Client: The site on my target, a DUF4157 domain-containing protein from Acinetobacter, mixes greasy side chains with charges of both signs. How can a nanobody cover the first without stranding the second?

Target: MDQFSPPKYVKGLSIKFGESPFVLLAQFAFNASKQKWLKHEIEHVLHIAKQGDYDHLVKTLRQFSK

Starting nanobody: QLQLVESGGGLVQPGGSLRLSCAASGFDFDDTSMAWVRQPHGKGLEYIATINFDGSQTWYSDSVKGRFTISRDNAKNTLYLQMNSLKPEDTAMYYCAKTRRGLGGGTTLVYKGQGTQVTVSS

Modelled complex:
Amino acid sequence: MDQFSPPKYVKGLSIKFGESPFVLLAQFAFNASKQKWLKHEIEHVLHIAKQGDYDHLVKTLRQFSK
Amino acid sequence: QLQLVESGGGLVQPGGSLRLSCAASGFDFDDTSMAWVRQPHGKGLEYIATINFDGSQTWYSDSVKGRFTISRDNAKNTLYLQMNSLKPEDTAMYYCAKTRRGLGGGTTLVYKGQGTQVTVSS
């Protein structure tokens, strides 16, 4: 997993299995932006999340969320 | 190399129980949705249960709902099927399967093992 060093998390975000990929990606990006993440940090996570199937997407976004 | 090895099949009387196991290797098991599929002799494959990567979401066909339970132990890279209240019509070869849930929708079977035979007879 390509986690940041030190690890970085979007706080207070629940990634719901069953929700559409586009909604989940948008929720992550919106909340990360509100929490002052840099654009390249957000884009990094979204890129990793899109590299596999639906299960991979949910797992990835959860690994960067608390 | 990707491997799925099923075990736990056998001969059982109607109303009995069996627990199937599937040892997985060669892929990131805890990143992957899984399924049990079965094939009665001379018939096609039937999806009977599915489970998402962490076990929090499951689906069952109407033919097994309430009688079968799919589960996984990601620490042991193992998939399970608990089968209760078995009926003669449950007689089939049972396969553990790796599946892919597309981002645009749809579920595809990526790989299945060699299977384990379940026979329900008096």
């Amino acid at each position: 997993m390509d986690q940041f060093s030190p690890p970085k998390y979007v706080k207070g975000l629940s990634i719901k299995f069953g929700e559409s990929p586009f909604v989940l990606l948008a929720q992550f990006a919106f909340n990360a932006s509100k929490q002052k993440w840099l654009k390249h940090e957000i884009e990094h996570v979204l890129h990793i999340a899109k590299q596999g199937d639906y299960d991979h997407l949910v797992k990835t976004l959860r690994q960067f969320s608390k | 190399q990707l491997q799925l090895v099923e075990s736990g099949g056998g001969l059982v009387q109607p109303g009995g129980s069996l627990r199937l196991s599937c040892a997985a290797s060669g892929f990131d098991f805890d990143d992957t949705s899984m399924a049990w599929v079965r094939q009665p002799h001379g018939k096609g494959l039937e999806y009977i249960a599915t489970i998402n990567f962490d076990g929090s979401q499951t689906w069952y066909s109407d033919s097994v709902k309430g009688r079968f339970t799919i589960s996984r132990d990601n620490a042991k890279n193992t998939l399970y099927l608990q089968m209760n209240s078995l009926k003669p019509e449950d007689t089939a070869m049972y396969y553990c399967a790796k599946t892919r849930r597309g981002l645009g929708g749809g579920t595809t079977l990526v790989y299945k093992g060699q299977g384990t035979q379940v026979t329900v007879s008096s």

Consultant: Take each variant against the reference, meaning the best design so far. Every structure and binding effect here is computed, not measured. Numbering runs sequentially along each chain.

Client: The binder's Phe53 rests against target Phe17, Asp55, Val58 and Lys59, while its Thr99 grazes target Asp53. Is Phe53His + Thr99His deleterious to binding?

Consultant: Yes, it is predicted to be severely deleterious. No reliable pose emerges. Histidine may be too polar to replace the phenyl ring, though either mutation could be responsible.

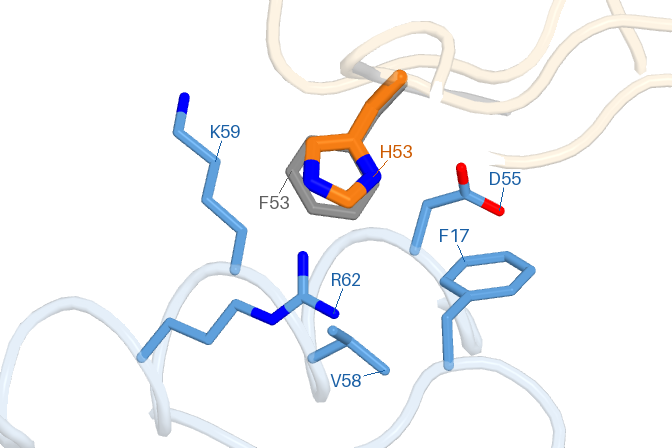
Phe53His laid onto the reference pose by target Phe17, Asp55, Val58 and Lys59, with the old side chain gray, the new orange and target residues blue. Each close-up shows one of several predicted models, with close polar atoms joined by dashes; the description keeps to bonds found in a majority of the models.

Client: Binder Asp31 hydrogen-bonds to target His56 and touches Lys59. Binder Thr32 skims target Asp55, while Gln57 and Arg100 lean on target Phe17 and Asp53, respectively. Tell me plainly whether Asp31Gly + Thr32Phe + Gln57Asn + Arg100Ser helps or harms.

Consultant: It helps predicted binding, and becomes the reference. Ser100 hydrogen-bonds to target Asp53, although binder Arg101 loses its backbone bond there. Asn57 keeps the Phe17 contact, while Gly31 and Phe32 only brush the target. A compact hydroxyl may suit that aspartate, but no mutation earns individual credit.

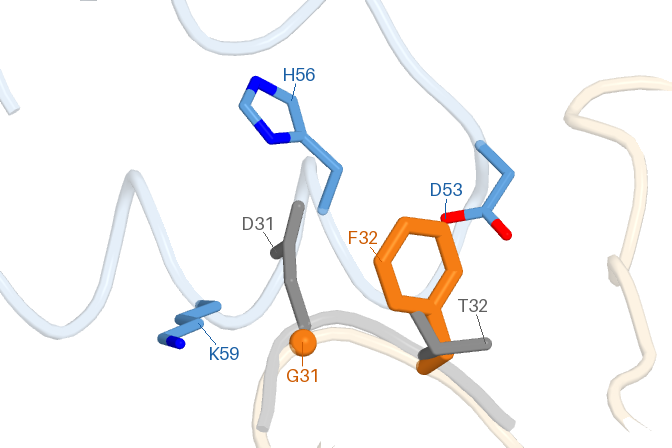
Asp31Gly + Thr32Phe with target Asp53, His56 and Lys59.

Client: Binder Ser33 just reaches target Asp55, and Asn52 lies against target Phe17. What verdict would you give Ser33Lys + Asn52Ile?

Consultant: Unfavourable; predicted binding goes far down, with no dependable pose. Lysine might seem suited to an aspartate, but it or the branched isoleucine may crowd the interface.

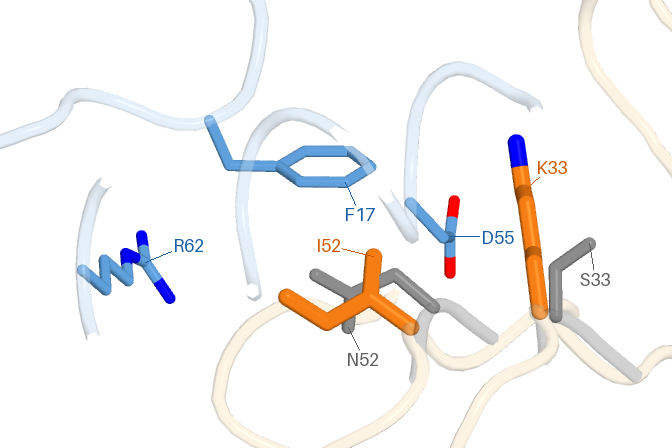
Ser33Lys + Asn52Ile with target Phe17, Asp55 and Arg62.

Client: Binder Phe32 grazes target Asp53 and Asp55, Ser100 bonds to that Asp53, and Gly102 skims target Tyr54. Does Phe32Thr + Ser100Arg + Gly102Ser favour or disfavour binding?

Consultant: It does neither in the predictions, so the reference stands. Arg100 lies against target Asp53, Thr32 and Ser102 make glancing contacts, and binder Asp28 gains a salt bridge to target Lys59. That gain may offset the lost hydrogen bond.

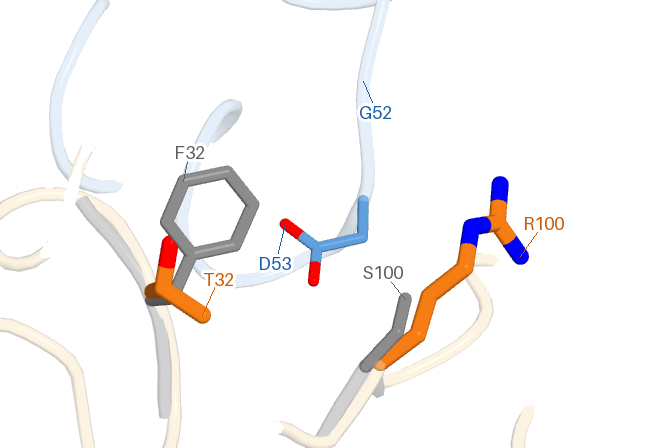
Phe32Thr + Ser100Arg with target Gly52 and Asp53.

Client: Return to binder Ser33 and Asn52, beside target Asp55 and Phe17. In what direction, if any, would Ser33Gln + Asn52Tyr move binding?

Consultant: Steeply downward, as modelled. The binder has no convincing placement. Both side chains grow, so lack of room is a plausible cause.

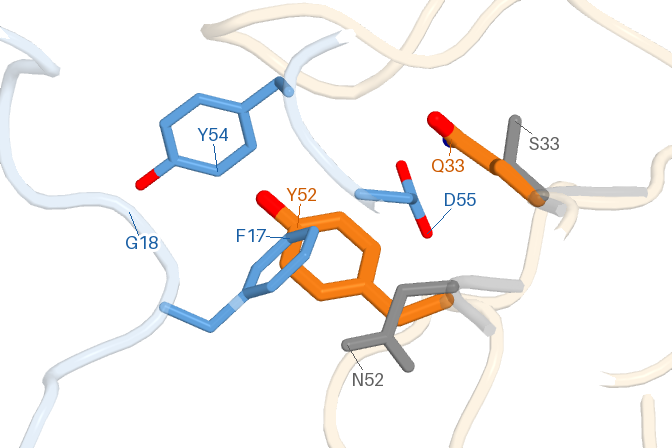
Ser33Gln + Asn52Tyr laid onto the reference pose by target Phe17, Tyr54 and Asp55.

Client: Binder Asp28 has no consistent contact, and Ser56 just reaches target Arg62. Is the Asp28Thr + Ser56Asp variant expected to keep, gain or lose binding?

Consultant: It is expected to gain binding, and both mutations enter the reference. Asp56 forms a salt bridge with target Arg62, and binder Ser33 gains backbone and side-chain hydrogen bonds with target Asp55. Thr28 stays unengaged, so the charge pairing is the likelier explanation, though it is not isolated.

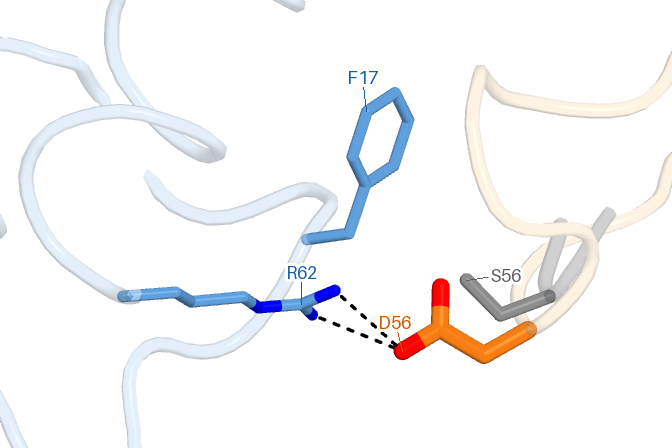
Ser56Asp with target Phe17 and Arg62.

Client: Binder Asn52 touches target Phe17, Arg101 lies against target Tyr54 and pairs backbones with it, and Leu103 nestles among target Pro21, Asp53, Tyr54 and Leu57. Is Asn52Ser + Arg101Leu + Gly102Pro + Leu103Ala deleterious?

Consultant: Yes, strongly so in the predictions, leaving no trustworthy pose. Alanine gives up most of leucine's greasy surface, and proline restricts the backbone next to a hydrogen bond. Either could matter, as could the other two mutations.

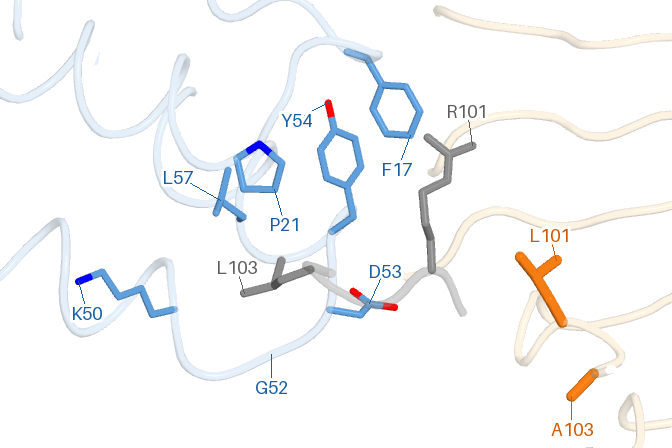
Arg101Leu + Leu103Ala laid onto the reference pose by target Pro21, Asp53, Tyr54 and Leu57.

Client: Binder Asp30 holds target Lys59 through a salt bridge and a backbone hydrogen bond, while Ser33 bonds to target Asp55. Does Asp30Met + Ser33Tyr help or harm?

Consultant: It greatly harms computed binding, and the pose is unresolved. Methionine cannot pair with lysine's charge, and tyrosine may be too bulky for serine's place.

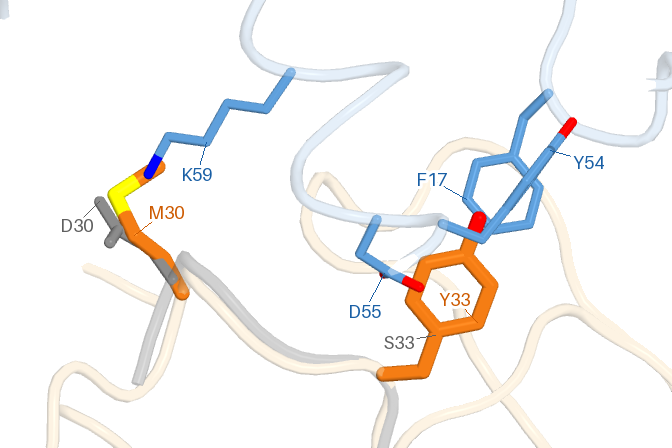
Asp30Met + Ser33Tyr laid onto the reference pose by target Phe17, Tyr54, Asp55 and Lys59.

Client: With those same bonds to target Lys59 and Asp55 in the reference, what is your verdict on Asp30Trp + Ser33Arg?

Consultant: Unfavourable; modelled binding drops sharply. Arg33 makes a salt bridge to target Asp55 and a backbone bond to target Asp53, and Trp30 meets target Gln51 and His56. But the pose shifts, and binder Asn52 and Phe53 both leave target Phe17. The new contacts apparently cannot repay what is lost.

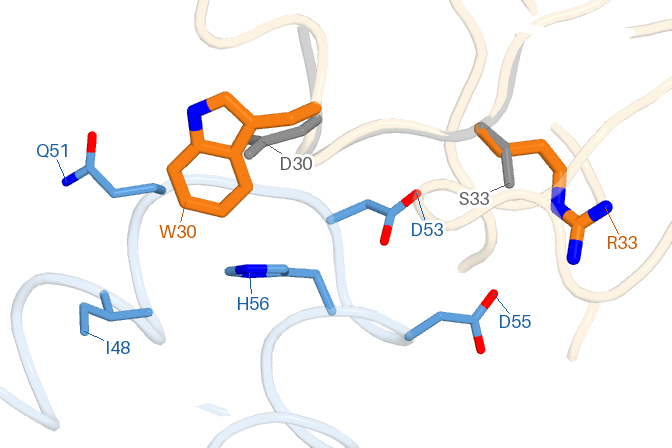
Asp30Trp + Ser33Arg with target Gln51, Asp53, Asp55 and His56, the old binder laid onto the new pose.

Client: Binder Phe32 brushes target Asp53 and Asp55, Ser100 bonds to the former, and Gly102 and Leu109 lack steady contacts. Comment on whether Phe32Asp + Ser100Arg + Gly102Ser + Leu109Ile favours or disfavours binding.

Consultant: It heavily disfavours predicted binding. Arg100 gains a salt bridge to target Asp53, and the other new residues touch little or nothing. However, binder Asp30 loses its bonds to target Lys59, only partly replaced by a backbone bond from Gly31, and binder Phe53 loses its backbone bond to target Asp55. Those losses may outweigh the new bridge.

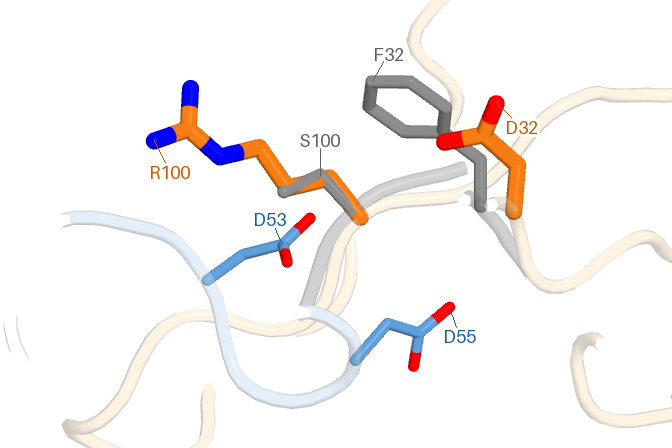
Phe32Asp + Ser100Arg with target Asp53 and Asp55.

Client: Binder Asn52 rests on target Phe17, and Ser100 bonds to target Asp53. Which way, if any, would Asn52Met + Ser100Asn move binding?

Consultant: Far downward, by prediction, with no settled pose. Isoleucine, tyrosine, serine and methionine at binder position 52 all accompany this result. Asparagine's size and polarity may both matter, though it never changes alone.

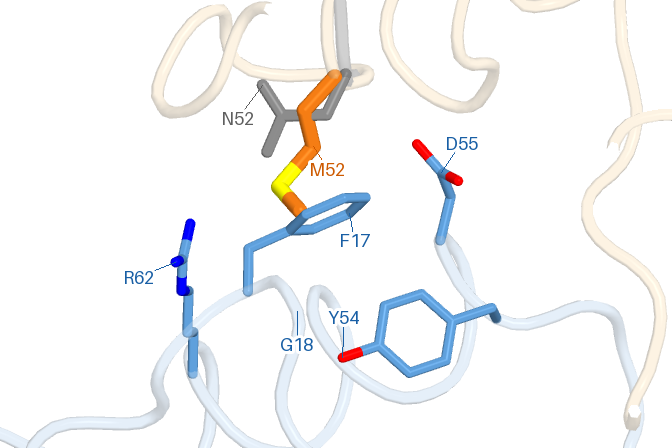
Asn52Met laid onto the reference pose by target Phe17, Tyr54, Asp55 and Arg62.

Client: Binder Phe53 and Asn57 both touch target Phe17, Ser100 bonds to target Asp53, and Leu103 covers the patch around target Leu57. Should Phe53Arg + Asn57His + Ser100Thr + Leu103Asp keep, gain or lose binding?

Consultant: It is expected to lose a great deal. No credible pose remains, plausibly because two hydrophobic contact residues become charged, and charges are costly to bury.

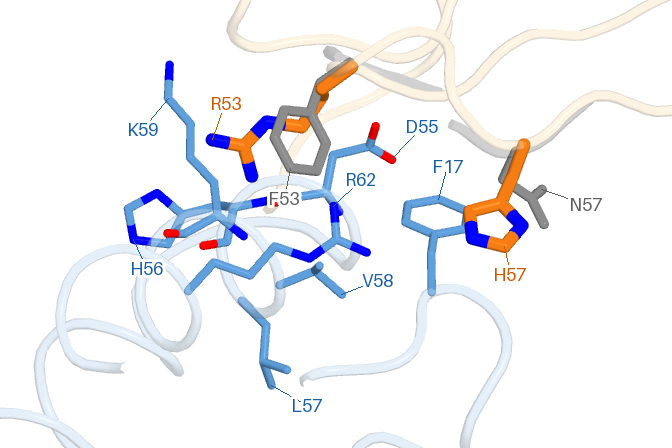
Phe53Arg + Asn57His laid onto the reference pose by target Phe17, Val58, Lys59 and Arg62.

Client: Binder Leu103 contacts target Pro21, Asp53, Tyr54 and Leu57, whereas Gly102 and Leu109 have no steady partner. Is Gly102Ser + Leu103Met + Leu109Ile deleterious?

Consultant: No; it is predicted to be advantageous, and becomes the reference. Met103 covers the same residues, Ser102 skims target Tyr54, and Ile109 stays unengaged. Binder Ser33 even loses its bonds to target Asp55. Flexible methionine may fit more snugly, but the contacts alone do not explain the gain.

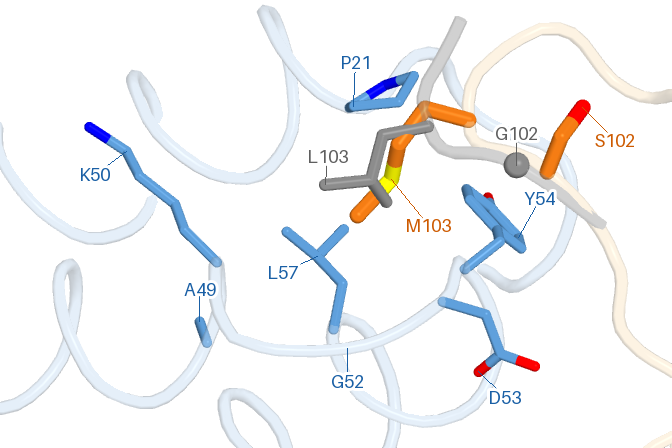
Gly102Ser + Leu103Met with target Pro21, Ala49, Asp53, Tyr54 and Leu57.

Client: Binder Met103 now occupies that patch, and Ser100 still bonds to target Asp53. Tell me whether Ser100Arg + Met103Leu helps or harms.

Consultant: It harms modelled binding badly. Leu103 touches the same neighbours, and Arg100 meets target Asp53 without the hydrogen bond. Binder Ser33 regains its bonds, to no avail. This points to Ser100, Met103 or both as valuable.

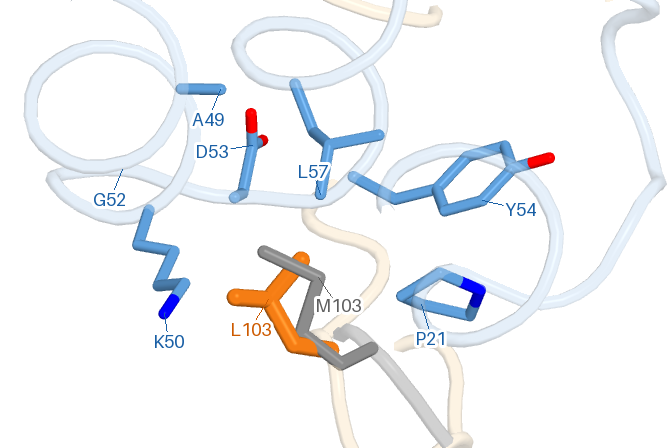
Met103Leu with target Pro21, Ala49, Tyr54 and Leu57.

Client: Alongside those two, binder Thr28 grazes target Lys59 and Asp56 pairs with target Arg62. What verdict would you give Thr28Asp + Asp56Ser + Ser100Arg + Met103Leu?

Consultant: Unfavourable; computed binding goes down. Arg100 and Leu103 sit as before, Asp28 is unengaged, Ser56 gives up the salt bridge, and binder Arg101 stops leaning on target Tyr54. Yet the drop is smaller than with Ser100Arg + Met103Leu alone, which the contacts leave unexplained and which tempers the case for Asp56.

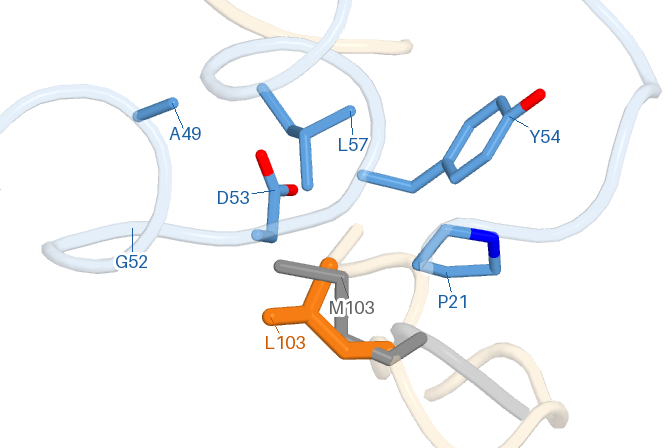
Met103Leu with target Pro21, Gly52, Asp53, Tyr54 and Leu57.

Client: Binder Thr28 and Phe32 lightly touch target Lys59 and Asp55, respectively, with Ser100 and Met103 placed as described. Does Thr28Asp + Phe32Asn + Ser100Arg + Met103Leu favour or disfavour binding?

Consultant: It disfavours predicted binding. Asp28 and Asn32 remain marginal, Arg100 and Leu103 repeat their contacts, and binder Ser33 again bonds to target Asp55. The shared Ser100Arg + Met103Leu pair is the probable cause.

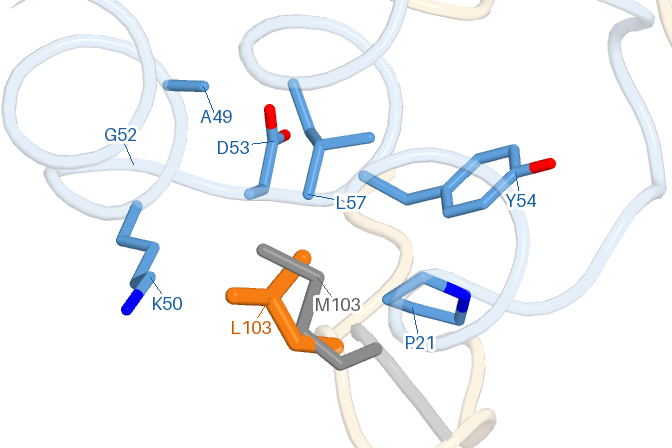
Met103Leu with target Pro21, Ala49, Lys50, Tyr54 and Leu57.

Client: Which design comes out best overall?

Consultant: The one carrying Asp28Thr + Asp31Gly + Thr32Phe + Ser56Asp + Gln57Asn + Arg100Ser + Gly102Ser + Leu103Met + Leu109Ile. It is predicted to bind far better than the start, with moderate confidence in its interface.

Final sequence: QLQLVESGGGLVQPGGSLRLSCAASGFTFDGFSMAWVRQPHGKGLEYIATINFDGDNTWYSDSVKGRFTISRDNAKNTLYLQMNSLKPEDTAMYYCAKTSRSMGGGTTIVYKGQGTQVTVSS

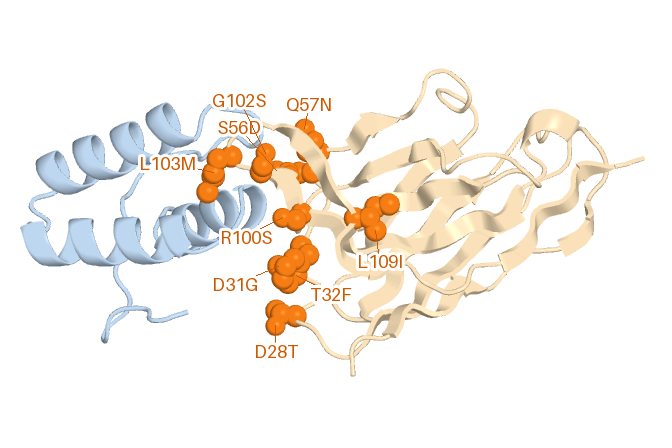
The whole final complex, with the target pale blue, the binder pale orange and side chains that differ from the start as orange spheres.

Client: What does this target want from a binder, then?

Consultant: The predictions favour two hydrophobic contacts bordered by matched charges. Binder Phe53 lies against target Phe17 and Val58, with binder Asn52 and Asn57 also meeting that ring. Binder Met103 covers target Pro21, Tyr54 and Leu57.

Around these, they favour acids at binder position 30 for target Lys59, and at 54 and probably 56 for target Arg62. Binder Arg101 pairs with target Asp55 and bonds to the backbone of target Tyr54. A small hydroxyl at binder position 100 suits target Asp53, although arginine is tolerated in one combination.

They argue against large side chains at binder position 33, replacing Asn52 or Asp30, polar residues at 53, and tiny or charged ones at 103. All of this is inferred from mutations made in groups. An added salt bridge is also no guarantee of better predicted binding when established contacts are lost with it.